# Mutating a minibinder against a Halovibrio DUF2007 protein

The site on the DUF2007 domain-containing protein from Halovibrio posed a problem of mixed chemistry. Its loops offered proline rings and a phenylalanine, set among acidic and basic side chains and exposed backbone. A binder had to cover the nonpolar surface while accommodating polar groups that would otherwise face water.

All structures and binding outcomes here were computed from modelled interfaces, not measured.

Target sequence: MTQVVSATYNSTMQAVNAYDELISMDFPREKVFFDKDANVVKVIVPDPGQREAQEMLNRHEPVDVQITPYEE

Starting binder sequence: SVKERFVSVLEKAGFSGKEAEEAYQQLLNASDEEFREIGLKLYDEVADKLENDDSLSEEEKDKLFVAFMKALREIKRLKDQ

The two are predicted to dock like this:
């Protein structure tokens, strides 16, 4: 099941750092989304990759992390 | 080697050795844009194969997907040398 892992941050700098880490780890740019106005970073990841994505997002001290099914 | 790790991961995910070898050669010879397109296709395809493989535990699927991402990154680094 494909999931969306969404992290919300207190600052744009934290969100940028999280986004940059995901891109540096070669997640396809089509699977990673950054809402700069909301300080939200999202990644579309299959279940096998979900834990790694959560760990990457959590390294940047998010205020909230949600995992939801990806609506095709 | 980079080749051996990539091929091994794809075989464990359910690709044939021939499919895995062809994918490696395609990635190695690809332009930057082609590499990204092939990588995106493989991201989805590996995910589908792993999710449909009832013989693998969830932990095994996690490790293989992470190993795939690392192997793909290794090929990108090799091309940039």
């Amino acid at each position: 099941m494909t999931q969306v892992v969404s992290a919300t941050y207190n600052s744009t700098m934290q969100a940028v750092n999280a986004y940059d880490e995901l891109i540096s780890m070669d997640f396809p740019r089509e699977k990673v989304f950054f809402d700069k106005d909301a300080n939200v970073v999202k990644v579309i990841v299959p279940d096998p990759g979900q834990r790694e994505a959560q760990e990457m997002l959590n390294r940047h001290e998010p205020v909230d992390v949600q995992i939801t099914p990806y609506e095709e | 080697s980079v080749k051996e790790r990539f091929v091994s991961v794809l075989e464990k995910a359910g690709f044939s050795g021939k499919e895995a070898e062809e994918a490696y050669q395609q990635l190695l010879n690809a332009s930057d844009e082609e590499f990204r397109e092939i990588g995106l296709k493989l991201y989805d395809e590996v995910a589908d194969k792993l999710e449909n493989d009832d013989s693998l535990s969830e932990e095994e699927k996690d490790k293989l997907f992470v190993a795939f991402m690392k192997a793909l990154r290794e090929i990108k680094r090799l091309k940039d040398q």

The 81-residue binder met the target with its third and fourth helices. Each step began from the best design so far, and mutations were carried forward only where stated.

## Step 1: A47G

Binder Ala47, in helix 3, rested against target Pro46. Set against the starting design, the A47G variant was predicted to bind far better, and it was carried forward.

Gly47 only grazed target Pro46 and Pro48, while binder Tyr43 gained contact with target Val45. Removing the methyl group may have let the helix settle differently, although binder Arg36 and Glu51 both lost interactions.

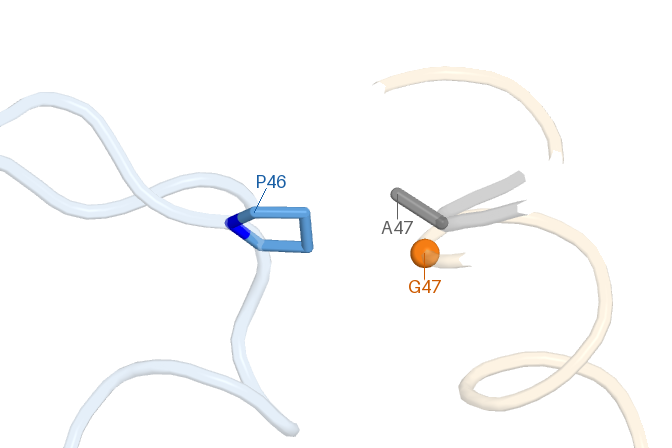
A47G beside target Pro46, with the old side chain gray, the new one orange and target residues blue. Throughout, dashed lines are the polar contacts of just the one model drawn; the description keeps to bonds found in a majority of the models.

## Step 2: F65V

Binder Phe65, in helix 4, covered target Pro46, Pro48 and Gly49. For F65V, the predicted binding verdict was strongly unfavorable.

The variant could not be placed reliably on the target. A short, branched valine probably could not span the loop as the ring had.

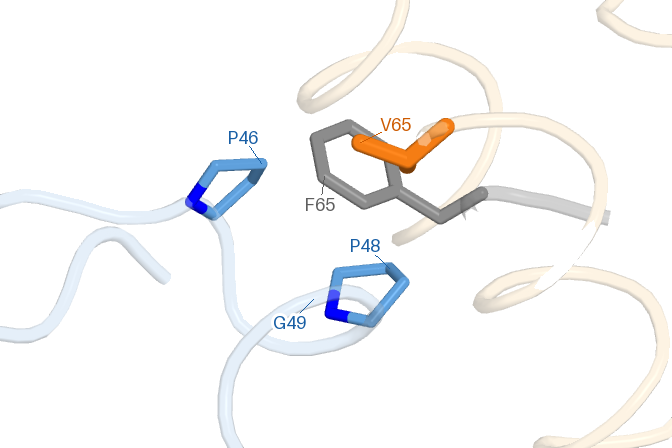
F65V with target Pro46, Pro48 and Gly49.

## Step 3: R36F

Binder Arg36, in helix 3, lay near another positive charge, target Arg29. The binder carrying R36F underperformed the best design so far in predicted binding.

Phe36 scarcely reached target Arg29. Removing a repulsion might have been expected to help, and the contacts did not explain the loss.

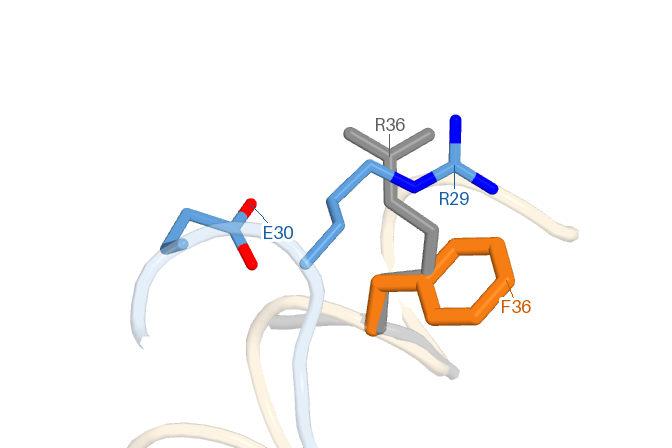
R36F with target Arg29 and Glu30.

## Step 4: L40I and Y43W

In helix 3, binder Leu40 touched target Pro28, Glu30 and Lys31. Binder Tyr43 lay against target Phe27, Pro28, Lys31, Val45 and Pro46 and hydrogen-bonded to the Ile44 backbone. Compared with the best design so far, the L40I and Y43W variant had far inferior computed binding.

Trp43 kept the packing but lost the hydrogen bond, and Ile40 no longer reached target Lys31. Either loss could have contributed.

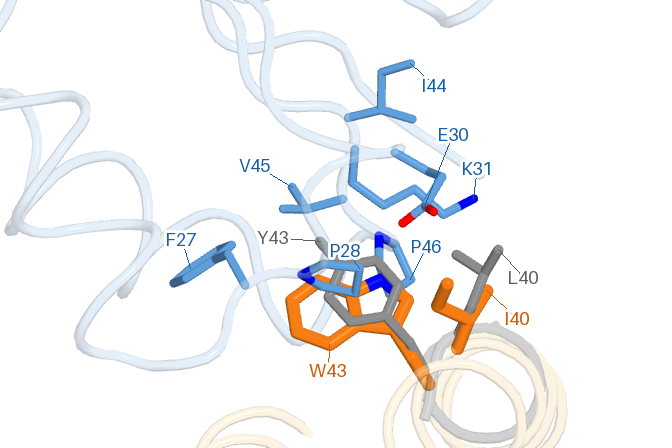
Y43W and L40I with target Phe27, Pro28, Glu30, Lys31, Ile44, Val45 and Pro46.

## Step 5: D62N and F65L

In helix 4, binder Asp62 brushed target Asp47, Pro48 and Arg51, while binder Phe65 covered target Pro46, Pro48 and Gly49. For D62N with F65L, the modelled verdict was strongly unfavorable.

No dependable bound arrangement emerged. Losing the flat ring was a plausible cause, as with valine, but its effect could not be separated from that of D62N.

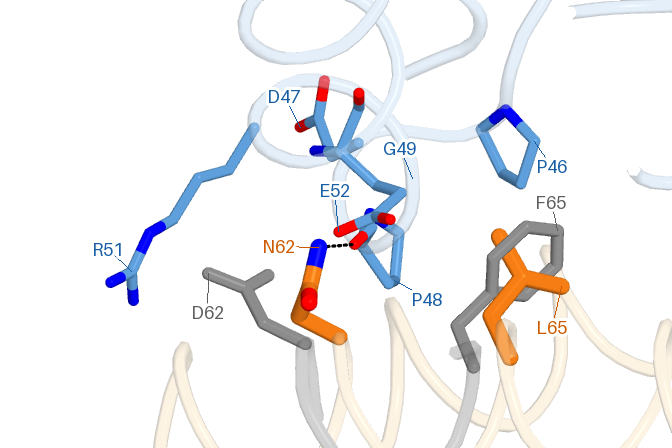
F65L and D62N with target Pro46 through Gly49, Arg51 and Glu52.

## Step 6: Y43K and R73E

Binder Tyr43 bridged the target's Pro28 and Pro46 loops and bonded to its Ile44 backbone. Binder Arg73, in helix 4, leaned on target Met25 and Asp26. Carrying Y43K and R73E, the binder was predicted to fall far short of the best design so far.

Its position on the target was uncertain. Lysine lacked the ring and hydroxyl, and both new charges risked repulsion, from target Lys31 and Asp26 respectively.

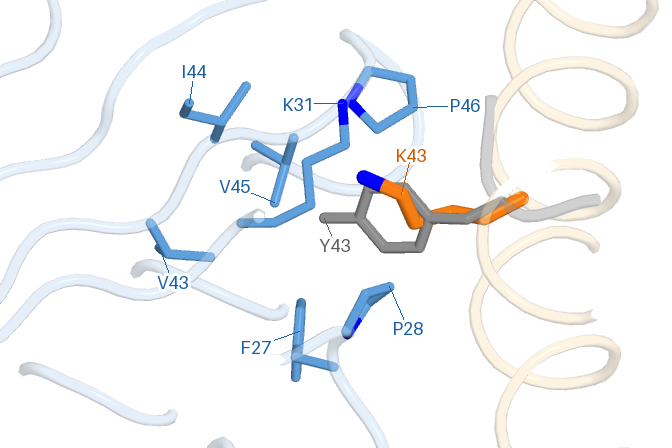
Y43K laid onto the earlier design's pose, with target Phe27, Pro28, Lys31 and Val43 through Pro46.

## Step 7: M69Y

Binder Met69, in helix 4, contacted target Asp26 and Phe27. Against the best design so far, the M69Y variant's predicted binding was far inferior.

Tyr69 kept those contacts, reached target Met25 and hydrogen-bonded to the Met25 and Phe27 backbone, while binder Glu51 lost touch with target Pro48. The added bonds left the result unexplained, though the rigid ring may have fitted less easily than methionine.

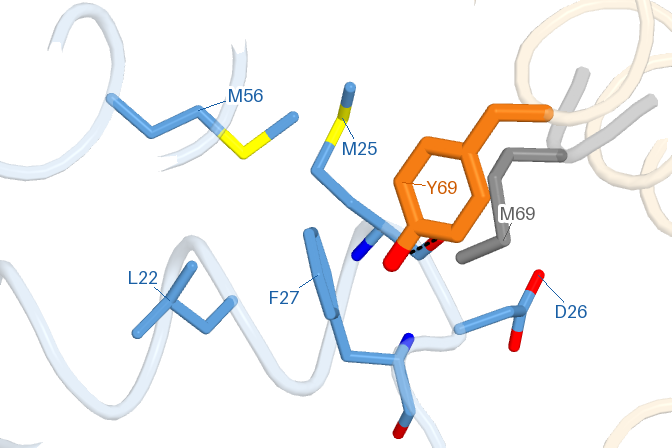
M69Y with target Leu22, Met25, Asp26, Phe27 and Met56.

## Step 8: D44N and F65W

Binder Asp44, in helix 3, formed a salt bridge with target Lys31, and binder Phe65 lay over target Pro46, Pro48 and Gly49. For D44N with F65W, the computed verdict was strongly favorable, and both were carried forward.

Trp65 preserved the loop contacts and added a hydrogen bond to target Glu52. Asn44 hydrogen-bonded to target Lys31, and binder Glu51 gained contact with target Pro46 and a bond to the Asp47 backbone. An indole, with its broad face and NH donor, seemed suited to prolines bordered by an acid, but neither mutation was tried alone.

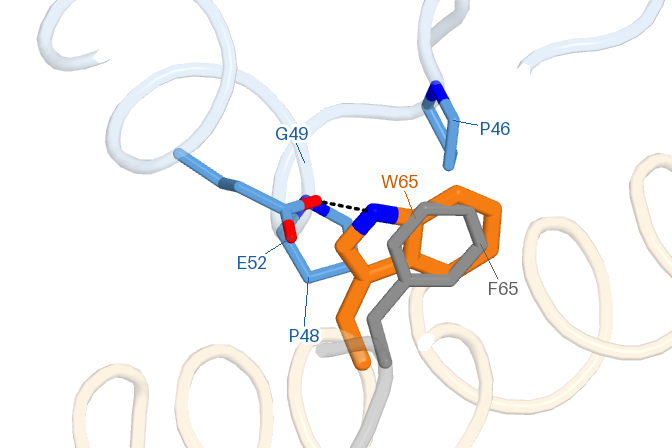
F65W with target Pro46, Pro48, Gly49 and Glu52.

## Step 9: L40F

Binder Leu40 sat against target Pro28, Glu30 and Lys31. With L40F, the binder greatly underperformed the best design so far in modelled binding.

Phe40 touched the same residues, so the contacts offered no explanation. Its larger, flatter shape may have matched this surface poorly.

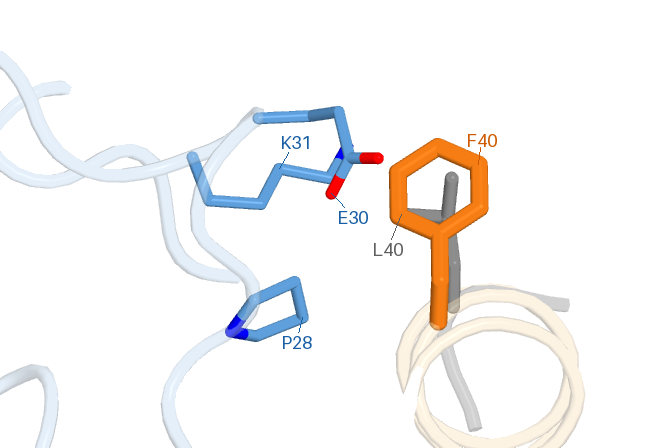
L40F with target Pro28, Glu30 and Lys31.

## Step 10: K76N

Binder Lys76, in helix 4, made a salt bridge with target Asp26. Set beside the best design so far, the K76N variant was about equal in predicted binding, and Lys76 was retained.

Asn76 touched target Asp26 and hydrogen-bonded to it, apparently an adequate substitute for the charge pair.

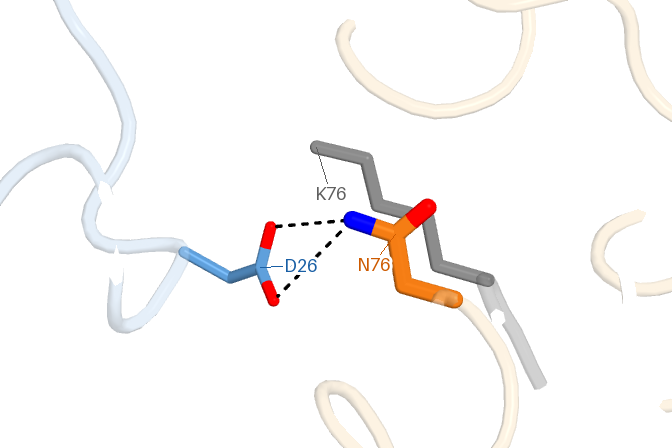
K76N with target Asp26.

## Step 11: W65D

Binder Trp65 covered target Pro46, Pro48 and Gly49 and bonded to Glu52. The predicted verdict on W65D was strongly unfavorable.

Modelling gave no trustworthy complex. Aspartate probably left the prolines uncovered while bringing negative charge toward target Glu52.

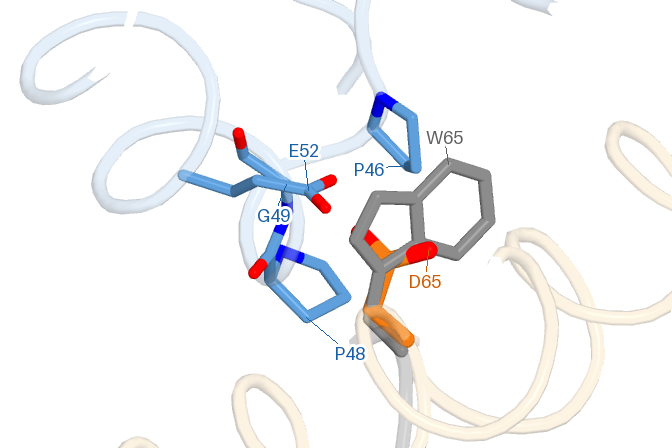
W65D laid onto the earlier design's pose, with target Pro46, Pro48, Gly49 and Glu52.

## Step 12: L40I

Binder Leu40, touching target Pro28, Glu30 and Lys31, was changed to isoleucine, this time alone. The binder carrying L40I was predicted to underperform the best design so far.

Ile40 again missed target Lys31, and binder Glu51 lost interactions with target Met1, Pro46 and Asp47. Branching nearer the backbone may have shifted the fit by more than a new salt bridge, from binder Arg36 to target Glu30, could offset.

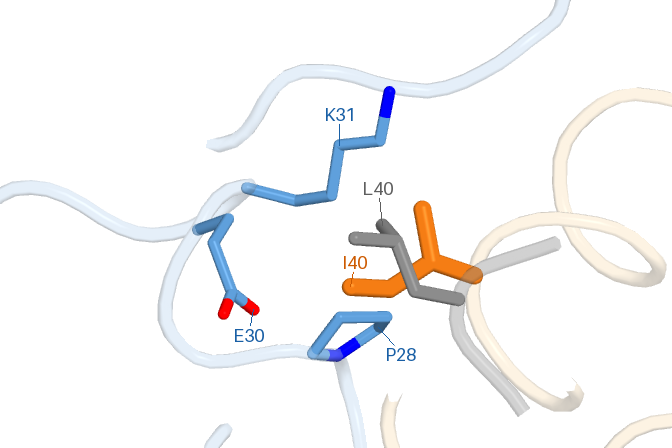
L40I with target Pro28, Glu30 and Lys31.

## Step 13: W65M

Binder Trp65 spanned target Pro46, Pro48 and Gly49, with a hydrogen bond to Glu52. Compared with the best design so far, the W65M variant had far inferior computed binding.

No binding mode could be assigned with confidence. Methionine was nonpolar but flexible, which suggested that hydrophobicity without a ring was insufficient here.

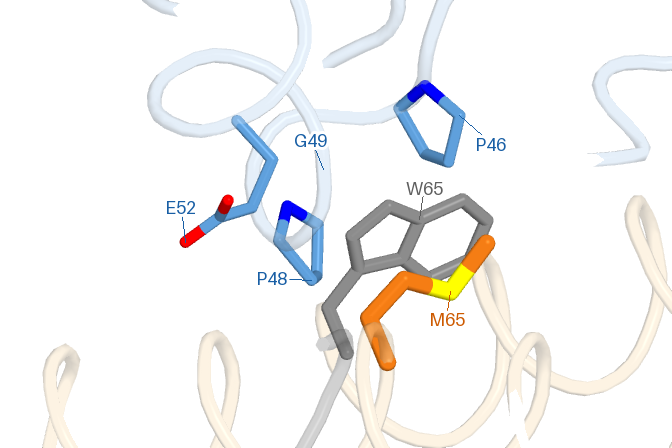
W65M laid onto the earlier design's pose, with target Pro46, Pro48, Gly49 and Glu52.

## Step 14: E51K

Binder Glu51, in helix 3, touched target Met1, Pro46 and Asp47 and hydrogen-bonded to the Met1 and Asp47 backbone. For E51K, the modelled verdict was strongly unfavorable.

Lys51 kept only a contact with target Met1. The carboxylate had probably been accepting bonds from backbone NH groups, which lysine could not do, however attractive its charge looked beside target Asp47.

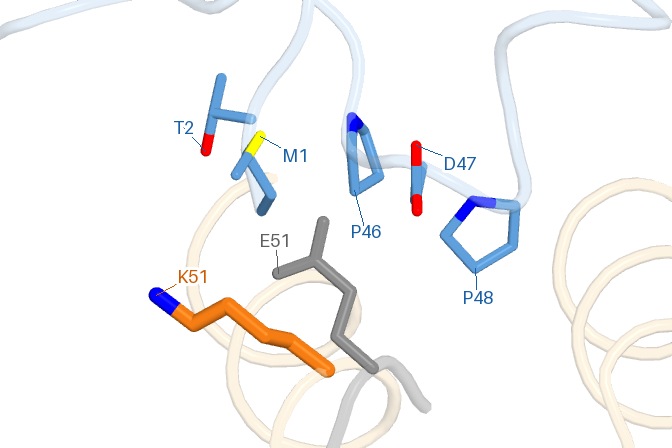
E51K with target Met1, Thr2, Pro46, Asp47 and Pro48.

## Step 15: Y43K and W65R

Binder Tyr43 and Trp65 both met target Pro46, and they bonded to the target's Ile44 backbone and Glu52 respectively. Carrying Y43K and W65R, the binder fell far below the best design so far in predicted binding.

Its docking was unresolved. Replacing both rings with flexible cations likely removed much of the nonpolar interface.

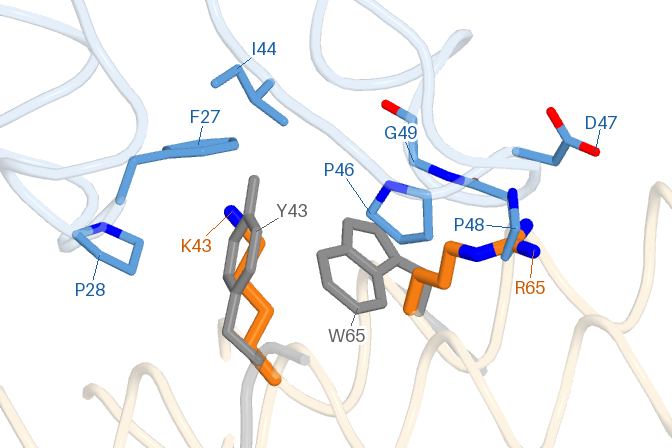
Y43K and W65R laid onto the earlier design's pose, with target Phe27, Pro28, Ile44 and Pro46 through Gly49.

## Step 16: G47S and L50M

In helix 3, binder Gly47 skimmed target Pro46 and binder Leu50 rested on target Pro48. Against the best design so far, the G47S and L50M variant was predicted to bind far worse.

Ser47 pressed against target Pro46, while binder Tyr43 and Glu51 lost contact with that proline. Met50 hardly reached target Pro48. Added bulk at position 47 may have held the helix away, consistent with step 1, though L50M could also have contributed.

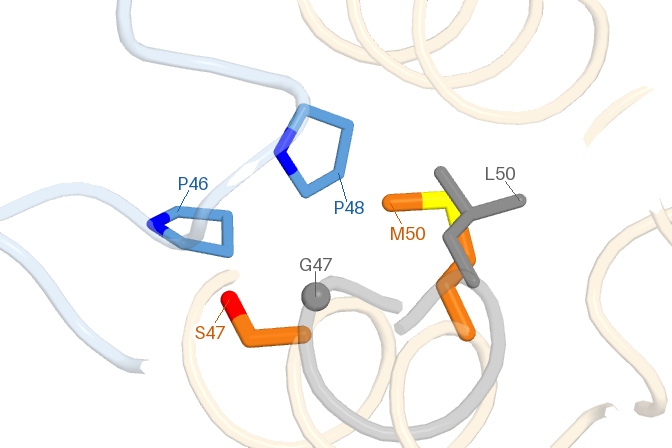
L50M and G47S with target Pro46 and Pro48.

## Step 17: R36F

Binder Arg36 still lay near target Arg29 when R36F was repeated, now alongside Asn44 and Trp65. The computed verdict was strongly unfavorable.

This time Phe36 lay against target Pro28, Arg29 and Glu30, but binder Glu51 lost its contact with target Pro46 and its bond to the Asp47 backbone. Those losses may have deepened the penalty, although they could not account for step 3.

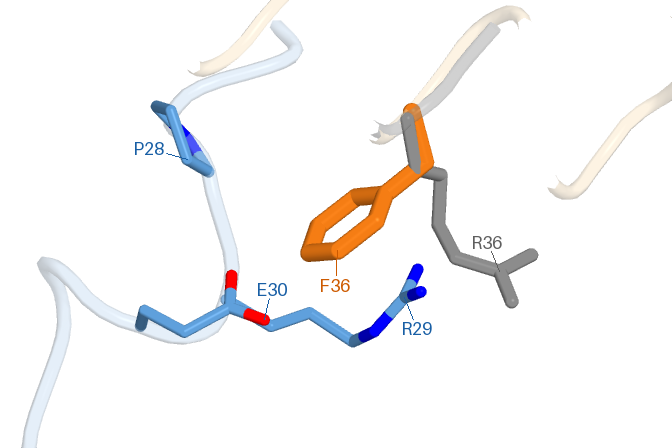
R36F with target Pro28, Arg29 and Glu30.

## Step 18: G39K

Binder Gly39, in helix 3, had no consistent contact with the target. The binder carrying G39K outperformed the best design so far in predicted binding, and the mutation was carried forward.

Lys39 lay along target Asp26 and Pro28, forming a salt bridge with Asp26 and a hydrogen bond to its backbone. Binder Lys76 lost its own bridge to that aspartate, so the gain probably came from engaging the same loop more fully.

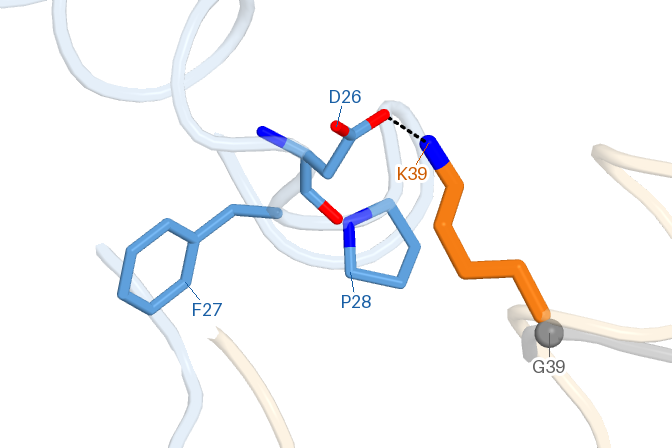
G39K with target Asp26, Phe27 and Pro28.

## Step 19: K39E and Y43T

Binder Lys39 paired with target Asp26, while binder Tyr43 touched target Phe27, Pro28, Lys31 and Pro46 and bonded to the Ile44 backbone. Set against the best design so far, the K39E and Y43T variant had far inferior predicted binding.

Glu39 put a negative charge beside target Asp26, and Thr43 reached only target Pro28. Repulsion and lost packing were both plausible causes, and threonine's hydroxyl did not restore the backbone bond.

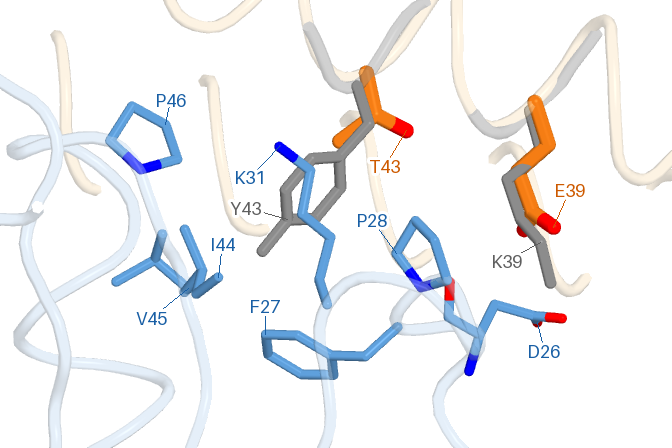
Y43T and K39E with target Asp26, Phe27, Pro28, Lys31 and Ile44 through Pro46.

## The resulting design

The best design overall came from step 18 and carried G39K, D44N, A47G and F65W. It was predicted to bind far better than the start, and its interface was modelled with confidence.

Final binder sequence: SVKERFVSVLEKAGFSGKEAEEAYQQLLNASDEEFREIKLKLYNEVGDKLENDDSLSEEEKDKLWVAFMKALREIKRLKDQ

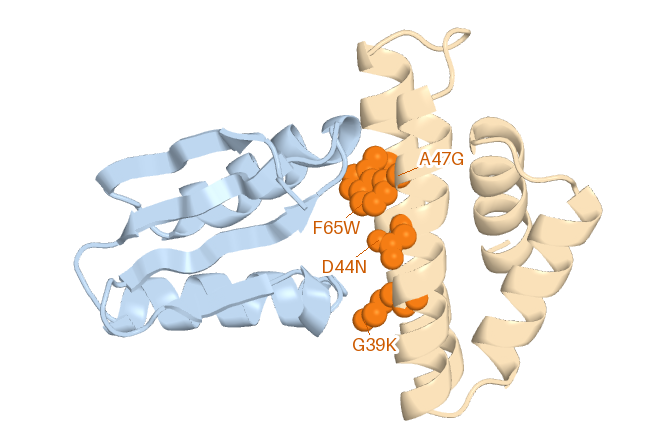
The final complex, with the target pale blue, the binder pale orange and side chains that differ from the start as orange spheres.

## What this target wanted from a binder

The predictions favored aromatic rings with polar edges over the target's proline-bearing loops. Binder Tyr43 bridged target Pro28 and Pro46 and bonded to the Ile44 backbone, and every replacement fared far worse, though always alongside another mutation. Binder position 65 suited phenylalanine or tryptophan, with tryptophan also reaching target Glu52 and doing best in combination with binder Asn44.

Between and beside these rings, the predictions preferred glycine at binder position 47, close to target Pro46, and leucine over isoleucine or phenylalanine at position 40. They also favored charged side chains that engaged the target's backbone: binder Glu51 at target Met1, Thr2 and Asp47, and binder Lys39 at target Asp26. Binder position 76 tolerated asparagine.

The changes to avoid, by these predictions, were nonaromatic residues at binder position 65, added bulk at 47, lysine at 51, phenylalanine at 36 and tyrosine at 69. The last two showed that a side chain could gain local contacts while the design as a whole lost predicted binding.